# Mutating a helical minibinder against an Acinetobacter Sel1 repeat protein

The starting design is a 65-residue minibinder that lays two helices against its target, a Sel1 repeat protein from Acinetobacter.

Target sequence: MLKTIINFLLSRDDTTATKIKSSSETHTYYLQALQFESLCHTLQQLQKKRFDVVRFEQQQTYQRNAVWNFLSAALRGHPEAQYRLGIYYLNGELGLEQNETQARQWLNQAAQQGHSKAEKLLNPPYRPLLI

Starting design: SELEALLAEYKRQSRVISRQALADIQAVKDAGGEDMFDERDEIMAKAKVKYDAALAWVRKKVEAL

Modelled complex:
Amino acid sequence: MLKTIINFLLSRDDTTATKIKSSSETHTYYLQALQFESLCHTLQQLQKKRFDVVRFEQQQTYQRNAVWNFLSAALRGHPEAQYRLGIYYLNGELGLEQNETQARQWLNQAAQQGHSKAEKLLNPPYRPLLI
Amino acid sequence: SELEALLAEYKRQSRVISRQALADIQAVKDAGGEDMFDERDEIMAKAKVKYDAALAWVRKKVEAL
């Protein structure tokens, strides 16, 4: 859960909270997003065998935490997080509703920073999500 | 089934919460400002309260089946 992780880090002391808000904070959000995404995927596989409401709750929490950590990193300029959010919005993945407008906005930001896969999605020969 | 209907209702509620939070975050981003990350964190904290309530609701309903 995004706020739980942020609150845990901030509850330690002000020096720790300050270090978490540095430029390394952006990459930390990205790495945490990957961890939550992996945990979410693991729980999704277990739910295919038998539904468990507690596991569903945990999986939904990890899914939200993954999205919000990606969003936190992307808002701070992390190009890979911007690319991933763009893809997740494009395809309706990780619990996000499919949303081409949001996908284009994030992919364009990643492309403006030189993200090669985002550039390829937005430029020929692949006909674009853009106008 | 009743389970499928409860899960669908939870997903609908969670989408409403997420859409509002994301819209509010976008508005803060568009406005710009020195405190925009703190404002975004506050929006996420408020959404967490609503999300936790929706999860507690679905758990209670499923356990009553």

Near the binder's termini, its Leu3, Leu7, Tyr10, Leu55 and Val62 cover a patch around target Phe51, Val53, Phe56 and Gln60. Farther along, binder Tyr51 meets target Arg64, while binder Met44 and Ala47 rest against target Trp68. Binder Arg19 and Arg59 form salt bridges with target Glu97 and Glu57, respectively.

All structures and outcomes here are predicted rather than measured, so real binding may differ.

## Mutant 1: S14H

Problem: Binder Ser14, on helix 1, has no consistent contact with the target. What does a histidine do here?

Solution: The mutation is computed to be favorable, and S14H enters the running best. His14 grazes target Gln60, Gln63 and Gly95. Elsewhere, binder Tyr51 gains contact with target Trp68, and binder Lys48 comes near target Arg64. The ring may fill space that serine leaves empty, although such light contacts explain the gain only partly.

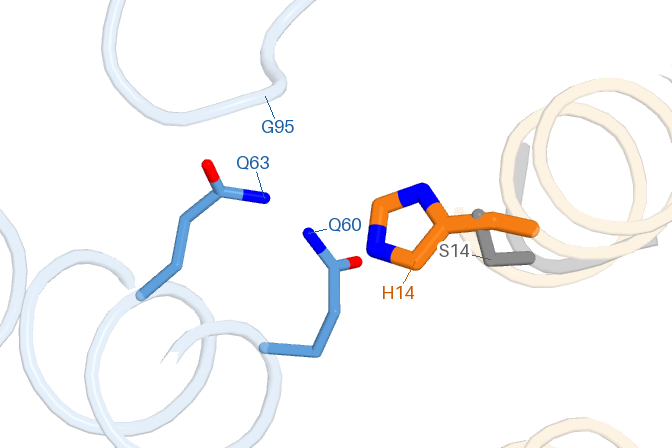
S14H, with the old side chain in gray, the new one in orange and target Gln60, Gln63 and Gly95 in blue. These views use one predicted model apiece and draw its polar contacts as dashes; some don't hold up in repeat predictions, and the text doesn't count them.

## Mutant 2: K48D

Problem: On helix 2, binder Lys48 lies against target Trp68 and near the positive charge of target Arg64. How does aspartate compare?

Solution: Reversing the charge is computed to be favorable, so the running best becomes S14H/K48D. Asp48 nestles against target Arg64, forms a salt bridge with it and hydrogen-bonds to target Trp68. Binder Leu55 also gains contact with target Phe56. The likely benefit is that attraction replaces repulsion between like charges.

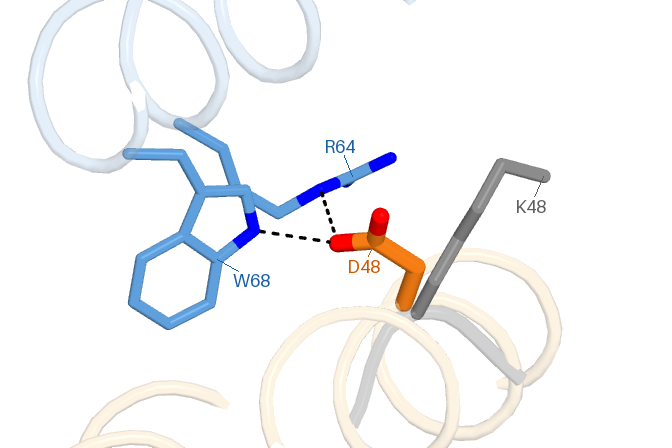
K48D beside target Arg64 and Trp68.

## Mutant 3: D52N

Problem: Binder Asp52, on helix 2, also forms a salt bridge with target Arg64. What happens when it becomes neutral asparagine?

Solution: The prediction is essentially unchanged, and Asp52 stays. Asn52 hydrogen-bonds to the same arginine, which may suffice while binder Asp48 supplies a negative charge.

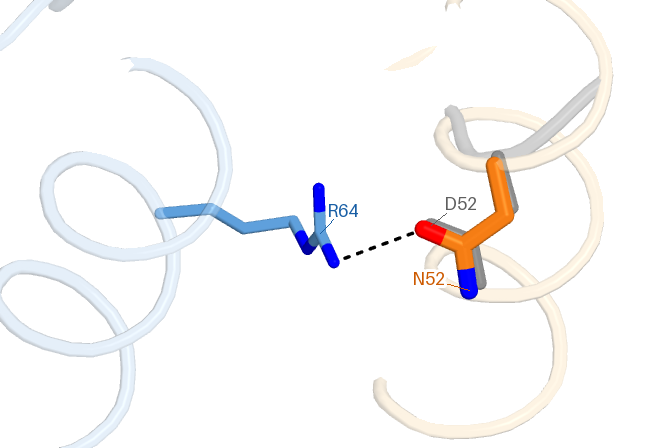
D52N beside target Arg64.

## Mutant 4: H14M

Problem: Binder His14 lightly brushes target Gln60, Gln63 and Gly95. How does a flexible, nonpolar methionine fare in its place?

Solution: Methionine is computed to be unfavorable, so the running best keeps histidine. Met14 only grazes target Gln60, and binder Leu55 loses contact with target Phe56. Since histidine outperforms both serine and methionine, a polar ring may suit these glutamine-lined surroundings, though the contacts are too faint to establish that.

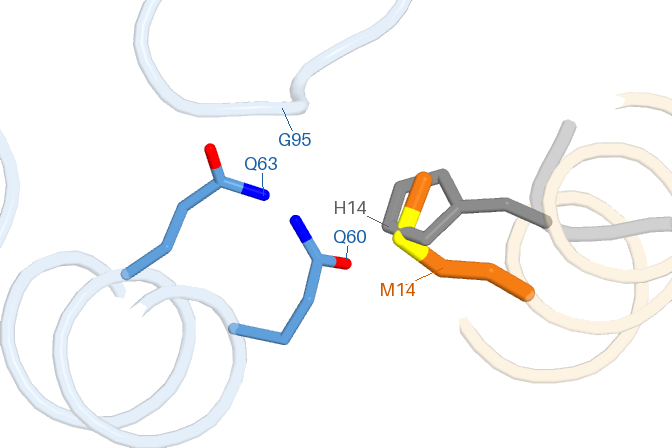
H14M with target Gln60, Gln63 and Gly95.

## Mutant 5: Y51F

Problem: Binder Tyr51, on helix 2, leans on target Arg64 and Trp68. Does removing its hydroxyl group matter?

Solution: The mutation is computed to be neutral and is not carried forward. Phe51 meets the same target residues, suggesting that the ring does the work. Binder Val58 loses contact with target Phe56 at no evident cost.

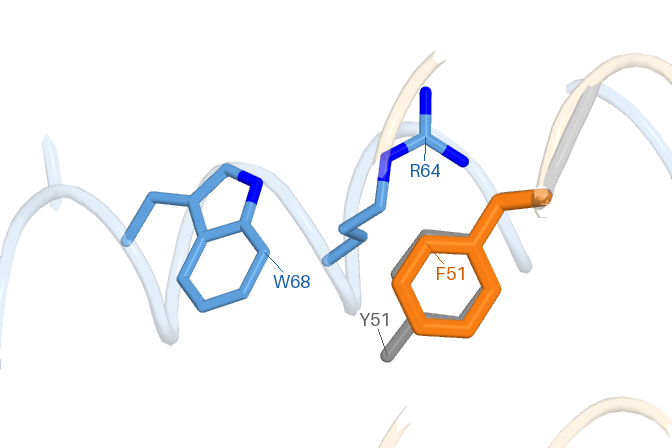
Y51F next to target Arg64 and Trp68.

## Mutant 6: V62T

Problem: Near the end of helix 2, binder Val62 touches target Val53. What follows from using threonine, similar in shape but more polar?

Solution: Little changes in the prediction, and valine remains. Thr62 still touches target Val53, probably because its branched side chain occupies much the same space.

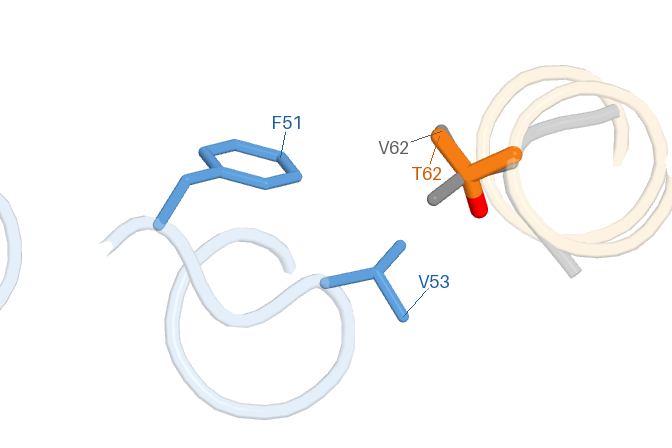
V62T near target Phe51 and Val53.

## Mutant 7: L55Y

Problem: Binder Leu55, on helix 2, sits among target Phe56, Glu57 and Gln60. What is the effect of a tyrosine here?

Solution: This mutation is computed to be strongly unfavorable, and Leu55 stays. The mutant cannot be placed reliably on the target, so its contacts are unknown. One plausible inference is that the large, rigid ring overfills a space suited to leucine.

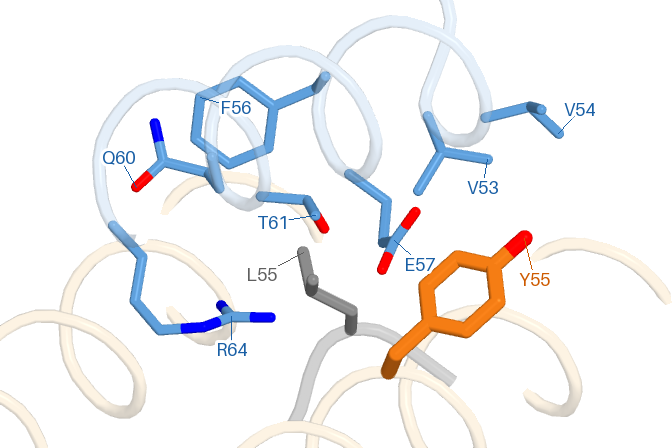
L55Y with target residues including Phe56, Glu57 and Gln60.

## Mutant 8: A56T

Problem: Binder Ala56, on helix 2, just reaches target Glu57. How does the design respond to a larger, polar threonine?

Solution: The computed result is about level with the running best, which keeps alanine. Thr56 likewise only skims target Glu57, consistent with a peripheral position. Binder Leu55 and Val58 lose contact with target Phe56 without an apparent penalty.

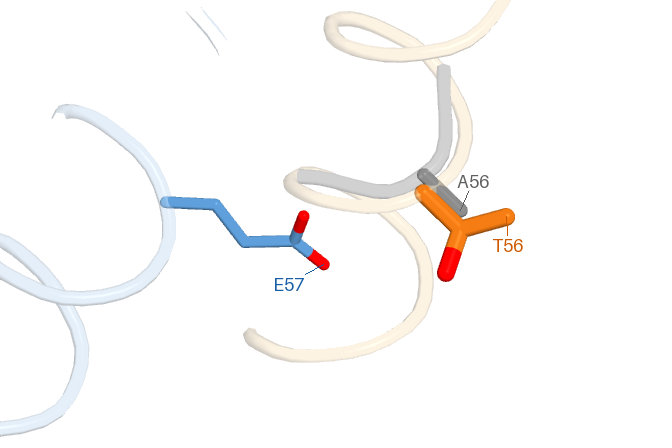
A56T beside target Glu57.

## Mutant 9: M44V

Problem: On helix 2, binder Met44 lies across target Trp68 and Leu71. What does shortening it to valine do?

Solution: Valine is computed to be neutral, and methionine is retained. Val44 keeps target Trp68 but no longer reaches Leu71. Binder Arg40 gains a hydrogen bond to target Ser72, while binder Asp48 fits less closely against target Arg64. These gains and losses may offset one another.

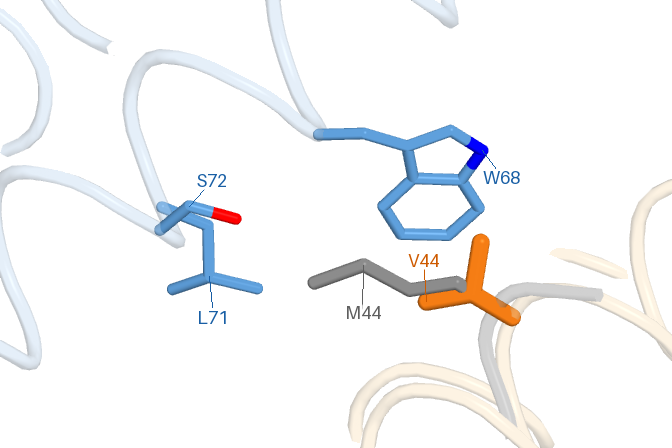
M44V with target Trp68, Leu71 and Ser72.

## Mutant 10: D48M

Problem: Binder Asp48 pairs with the charge of target Arg64 and hydrogen-bonds to target Trp68. How does methionine compare?

Solution: The swap is computed to be unfavorable, so Asp48 stays. Met48 touches both target residues but makes neither polar interaction. Binder Ala21 gains contact with target Trp68 and binder Tyr51 hydrogen-bonds to it, while binder Arg19, Gln26 and Lys29 lose contacts. With lysine and methionine both trailing aspartate, this site appears to prefer a short, negatively charged side chain.

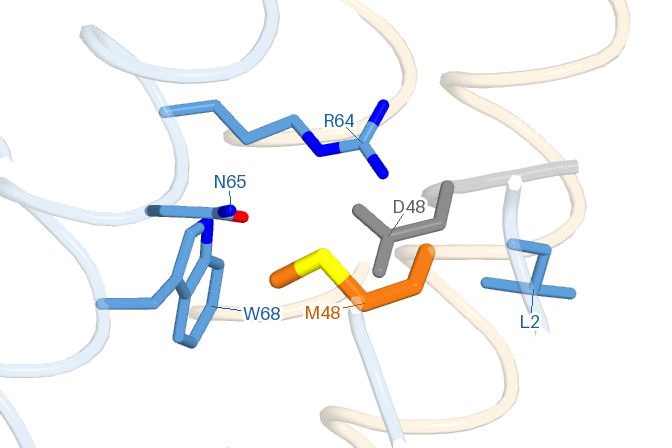
D48M with target residues including Arg64 and Trp68.

## Mutant 11: Y10F

Problem: Binder Tyr10, on helix 1, rests against target Phe56 and Gln60 and hydrogen-bonds to the latter. What happens with phenylalanine?

Solution: No clear difference is computed, and tyrosine remains. Phe10 gives up the hydrogen bond but still lies against both target residues, so the aromatic ring seems to matter more than the hydroxyl.

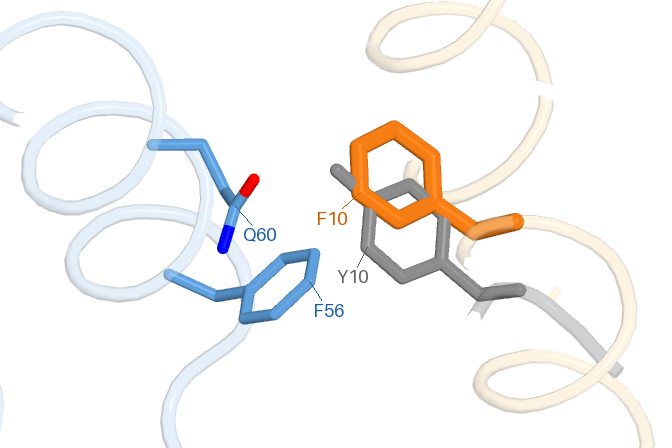
Y10F next to target Phe56 and Gln60.

## Mutant 12: Q26N

Problem: Binder Gln26, on helix 1, hydrogen-bonds to target Gln102. What does asparagine, a shorter amide, do here?

Solution: The mutation is computed to be neutral, leaving the running best as it is. Asn26 scarcely reaches target Gln102, and binder Lys29 parts from target Leu75. The hydrogen bond may be worth little because water can satisfy these polar groups instead.

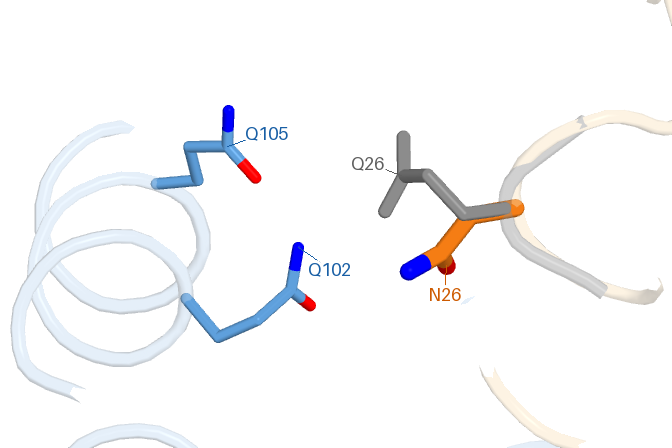
Q26N near target Gln102 and Gln105.

## Mutant 13: K29R

Problem: Binder Lys29, on helix 1, lies alongside target Leu75. Does arginine, with the same charge and a broader tip, change the outcome?

Solution: The prediction hardly moves, and lysine is kept. Arg29 maintains the contact with target Leu75, reaches target Trp106 and hydrogen-bonds to target Gln109. The cost of immobilizing a long side chain may cancel what these contacts offer.

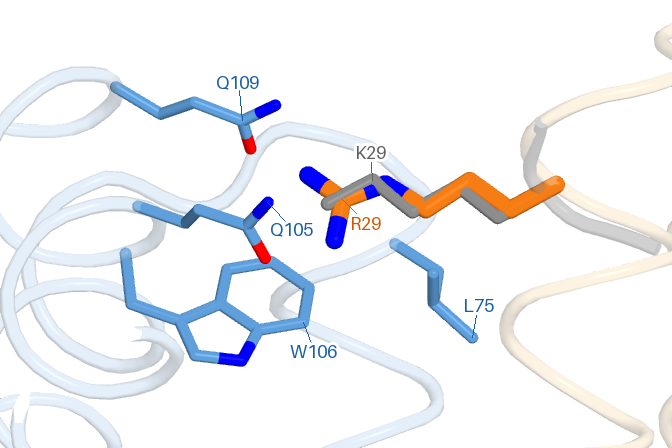
K29R with target Leu75, Gln105, Trp106 and Gln109.

## Mutant 14: A47R

Problem: On helix 2, the methyl group of binder Ala47 meets target Trp68. How does arginine fare here?

Solution: Arginine is computed to be unfavorable, and alanine stays. Arg47 loses the tryptophan contact and only brushes target Arg64. The hydrogen bonds from binder Asp48 to target Trp68 and from binder Gln26 to target Gln102 also disappear. A long, positive side chain probably disturbs the fit around the tryptophan and may be repelled by the target's arginine.

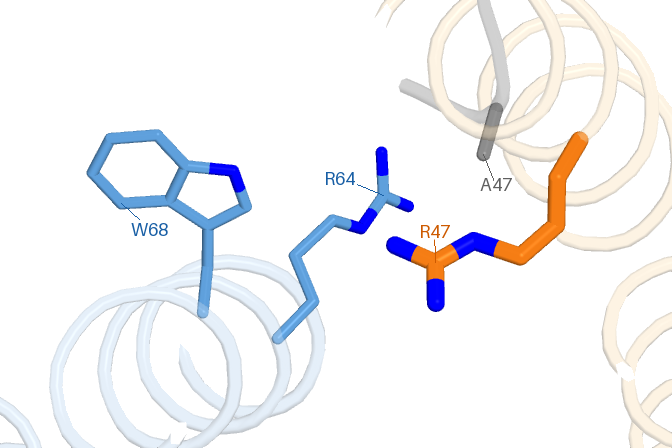
A47R beside target Arg64 and Trp68.

## Mutant 15: Q26T

Problem: The amide of binder Gln26 hydrogen-bonds to target Gln102. What if a short, branched threonine takes its place?

Solution: Threonine is computed to do about as well and is not adopted. Thr26 makes only glancing contact with target Gln102, and binder Lys29 leaves target Leu75. As with asparagine, both interactions appear dispensable.

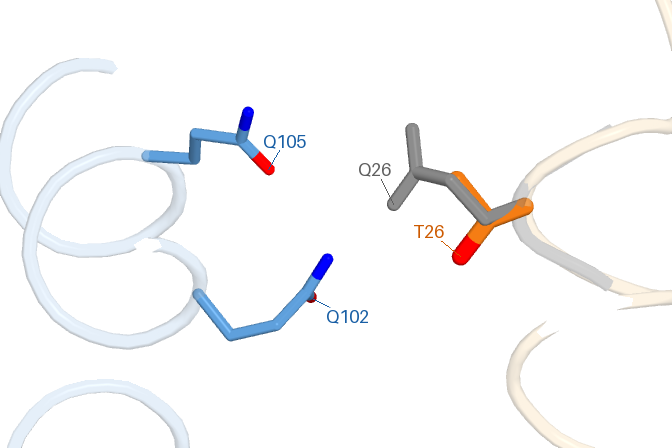
Q26T near target Gln102 and Gln105.

## Mutant 16: L55R

Problem: Binder Leu55 contacts target Phe56, Gln60 and the negatively charged Glu57. What does a positively charged arginine do here?

Solution: The change is computed to be highly unfavorable, so leucine remains. Of those target residues, Arg55 keeps only Glu57, without a salt bridge. Helix 1 contacts also shift: binder Leu3 trades target Phe51 for Val53, binder Tyr10 and Arg19 lose interactions, and binder His14 and Ala21 gain some. Together with L55Y, this suggests a site that needs a compact, nonpolar side chain.

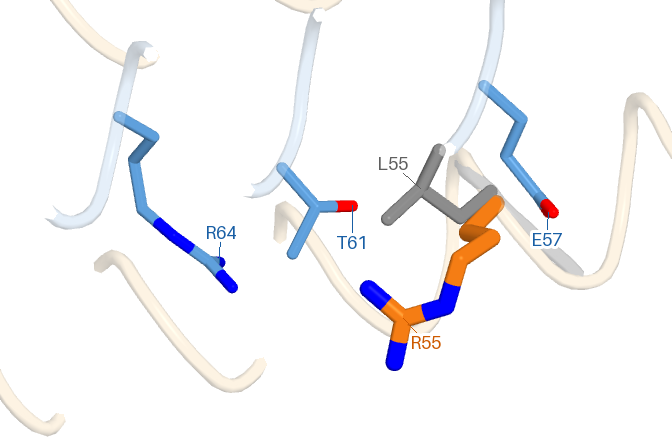
L55R with target Glu57, Thr61 and Arg64, the old binder overlaid on the new pose.

## Mutant 17: K29M

Problem: Binder Lys29 rests on target Leu75. How does methionine, similarly slender but uncharged, compare?

Solution: Removing the charge is computed to be neutral, and Lys29 stays. Met29 still meets target Leu75, although binder Phe37 loses that contact and binder Gln26 loses its hydrogen bond. Lysine, arginine and methionine probably all offer the leucine a similar nonpolar stretch.

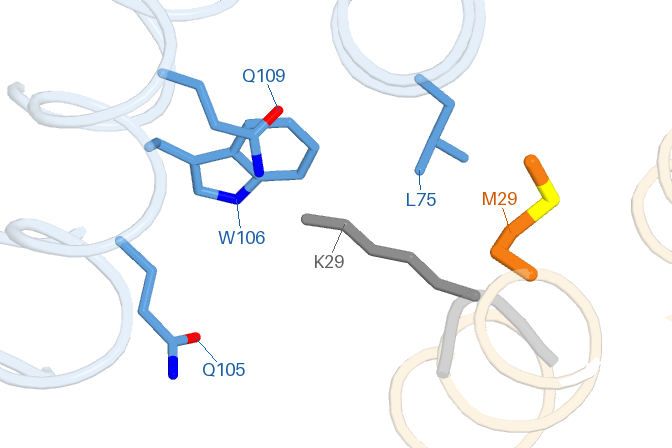
K29M with target Leu75, Gln105, Trp106 and Gln109.

## Mutant 18: Q26Y

Problem: Binder Gln26 engages target Gln102 through a hydrogen bond. What is the effect of a large, aromatic tyrosine?

Solution: The computed outcome is about the same, and glutamine is kept. Tyr26 lies against target Leu71, Gln102 and Trp106 and hydrogen-bonds to target Tyr89 and Trp106, while binder Lys29 loses target Leu75. The contacts do not explain why this richer network brings no gain.

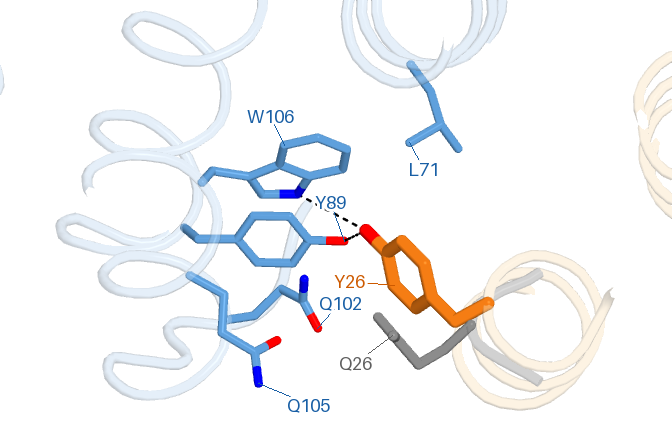
Q26Y with target Leu71, Tyr89, Gln102, Gln105 and Trp106.

## What this target wants from a binder

The overall best design is S14H/K48D. It is computed to be far more favorable than the start, and its interface is predicted with confidence.

Final sequence: SELEALLAEYKRQHRVISRQALADIQAVKDAGGEDMFDERDEIMAKADVKYDAALAWVRKKVEAL

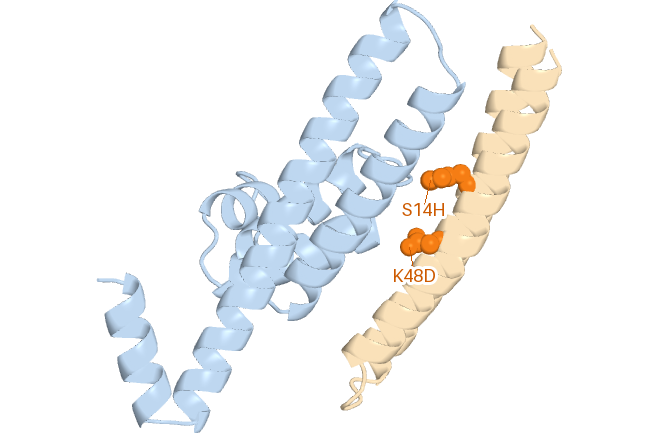
The final complex, with the target in pale blue, the binder in pale orange and binder His14 and Asp48 as orange spheres.

The predictions favor a compact, nonpolar leucine at binder position 55, set among target Phe56, Glu57 and Gln60. Around target Arg64 and Trp68, they favor a negatively charged aspartate at binder position 48 and a small alanine at 47. At binder position 14, histidine is preferred to serine or methionine.

Other binder positions look more forgiving. Tyrosine and phenylalanine both serve at 10 and 51, and the mutations tried at 26, 29, 44, 52, 56 and 62 leave predicted binding about the same, even when they add contacts.

The choices to avoid in the binder, according to the predictions, are lysine or methionine at 48, arginine at 47 and, above all, bulky tyrosine or charged arginine at 55.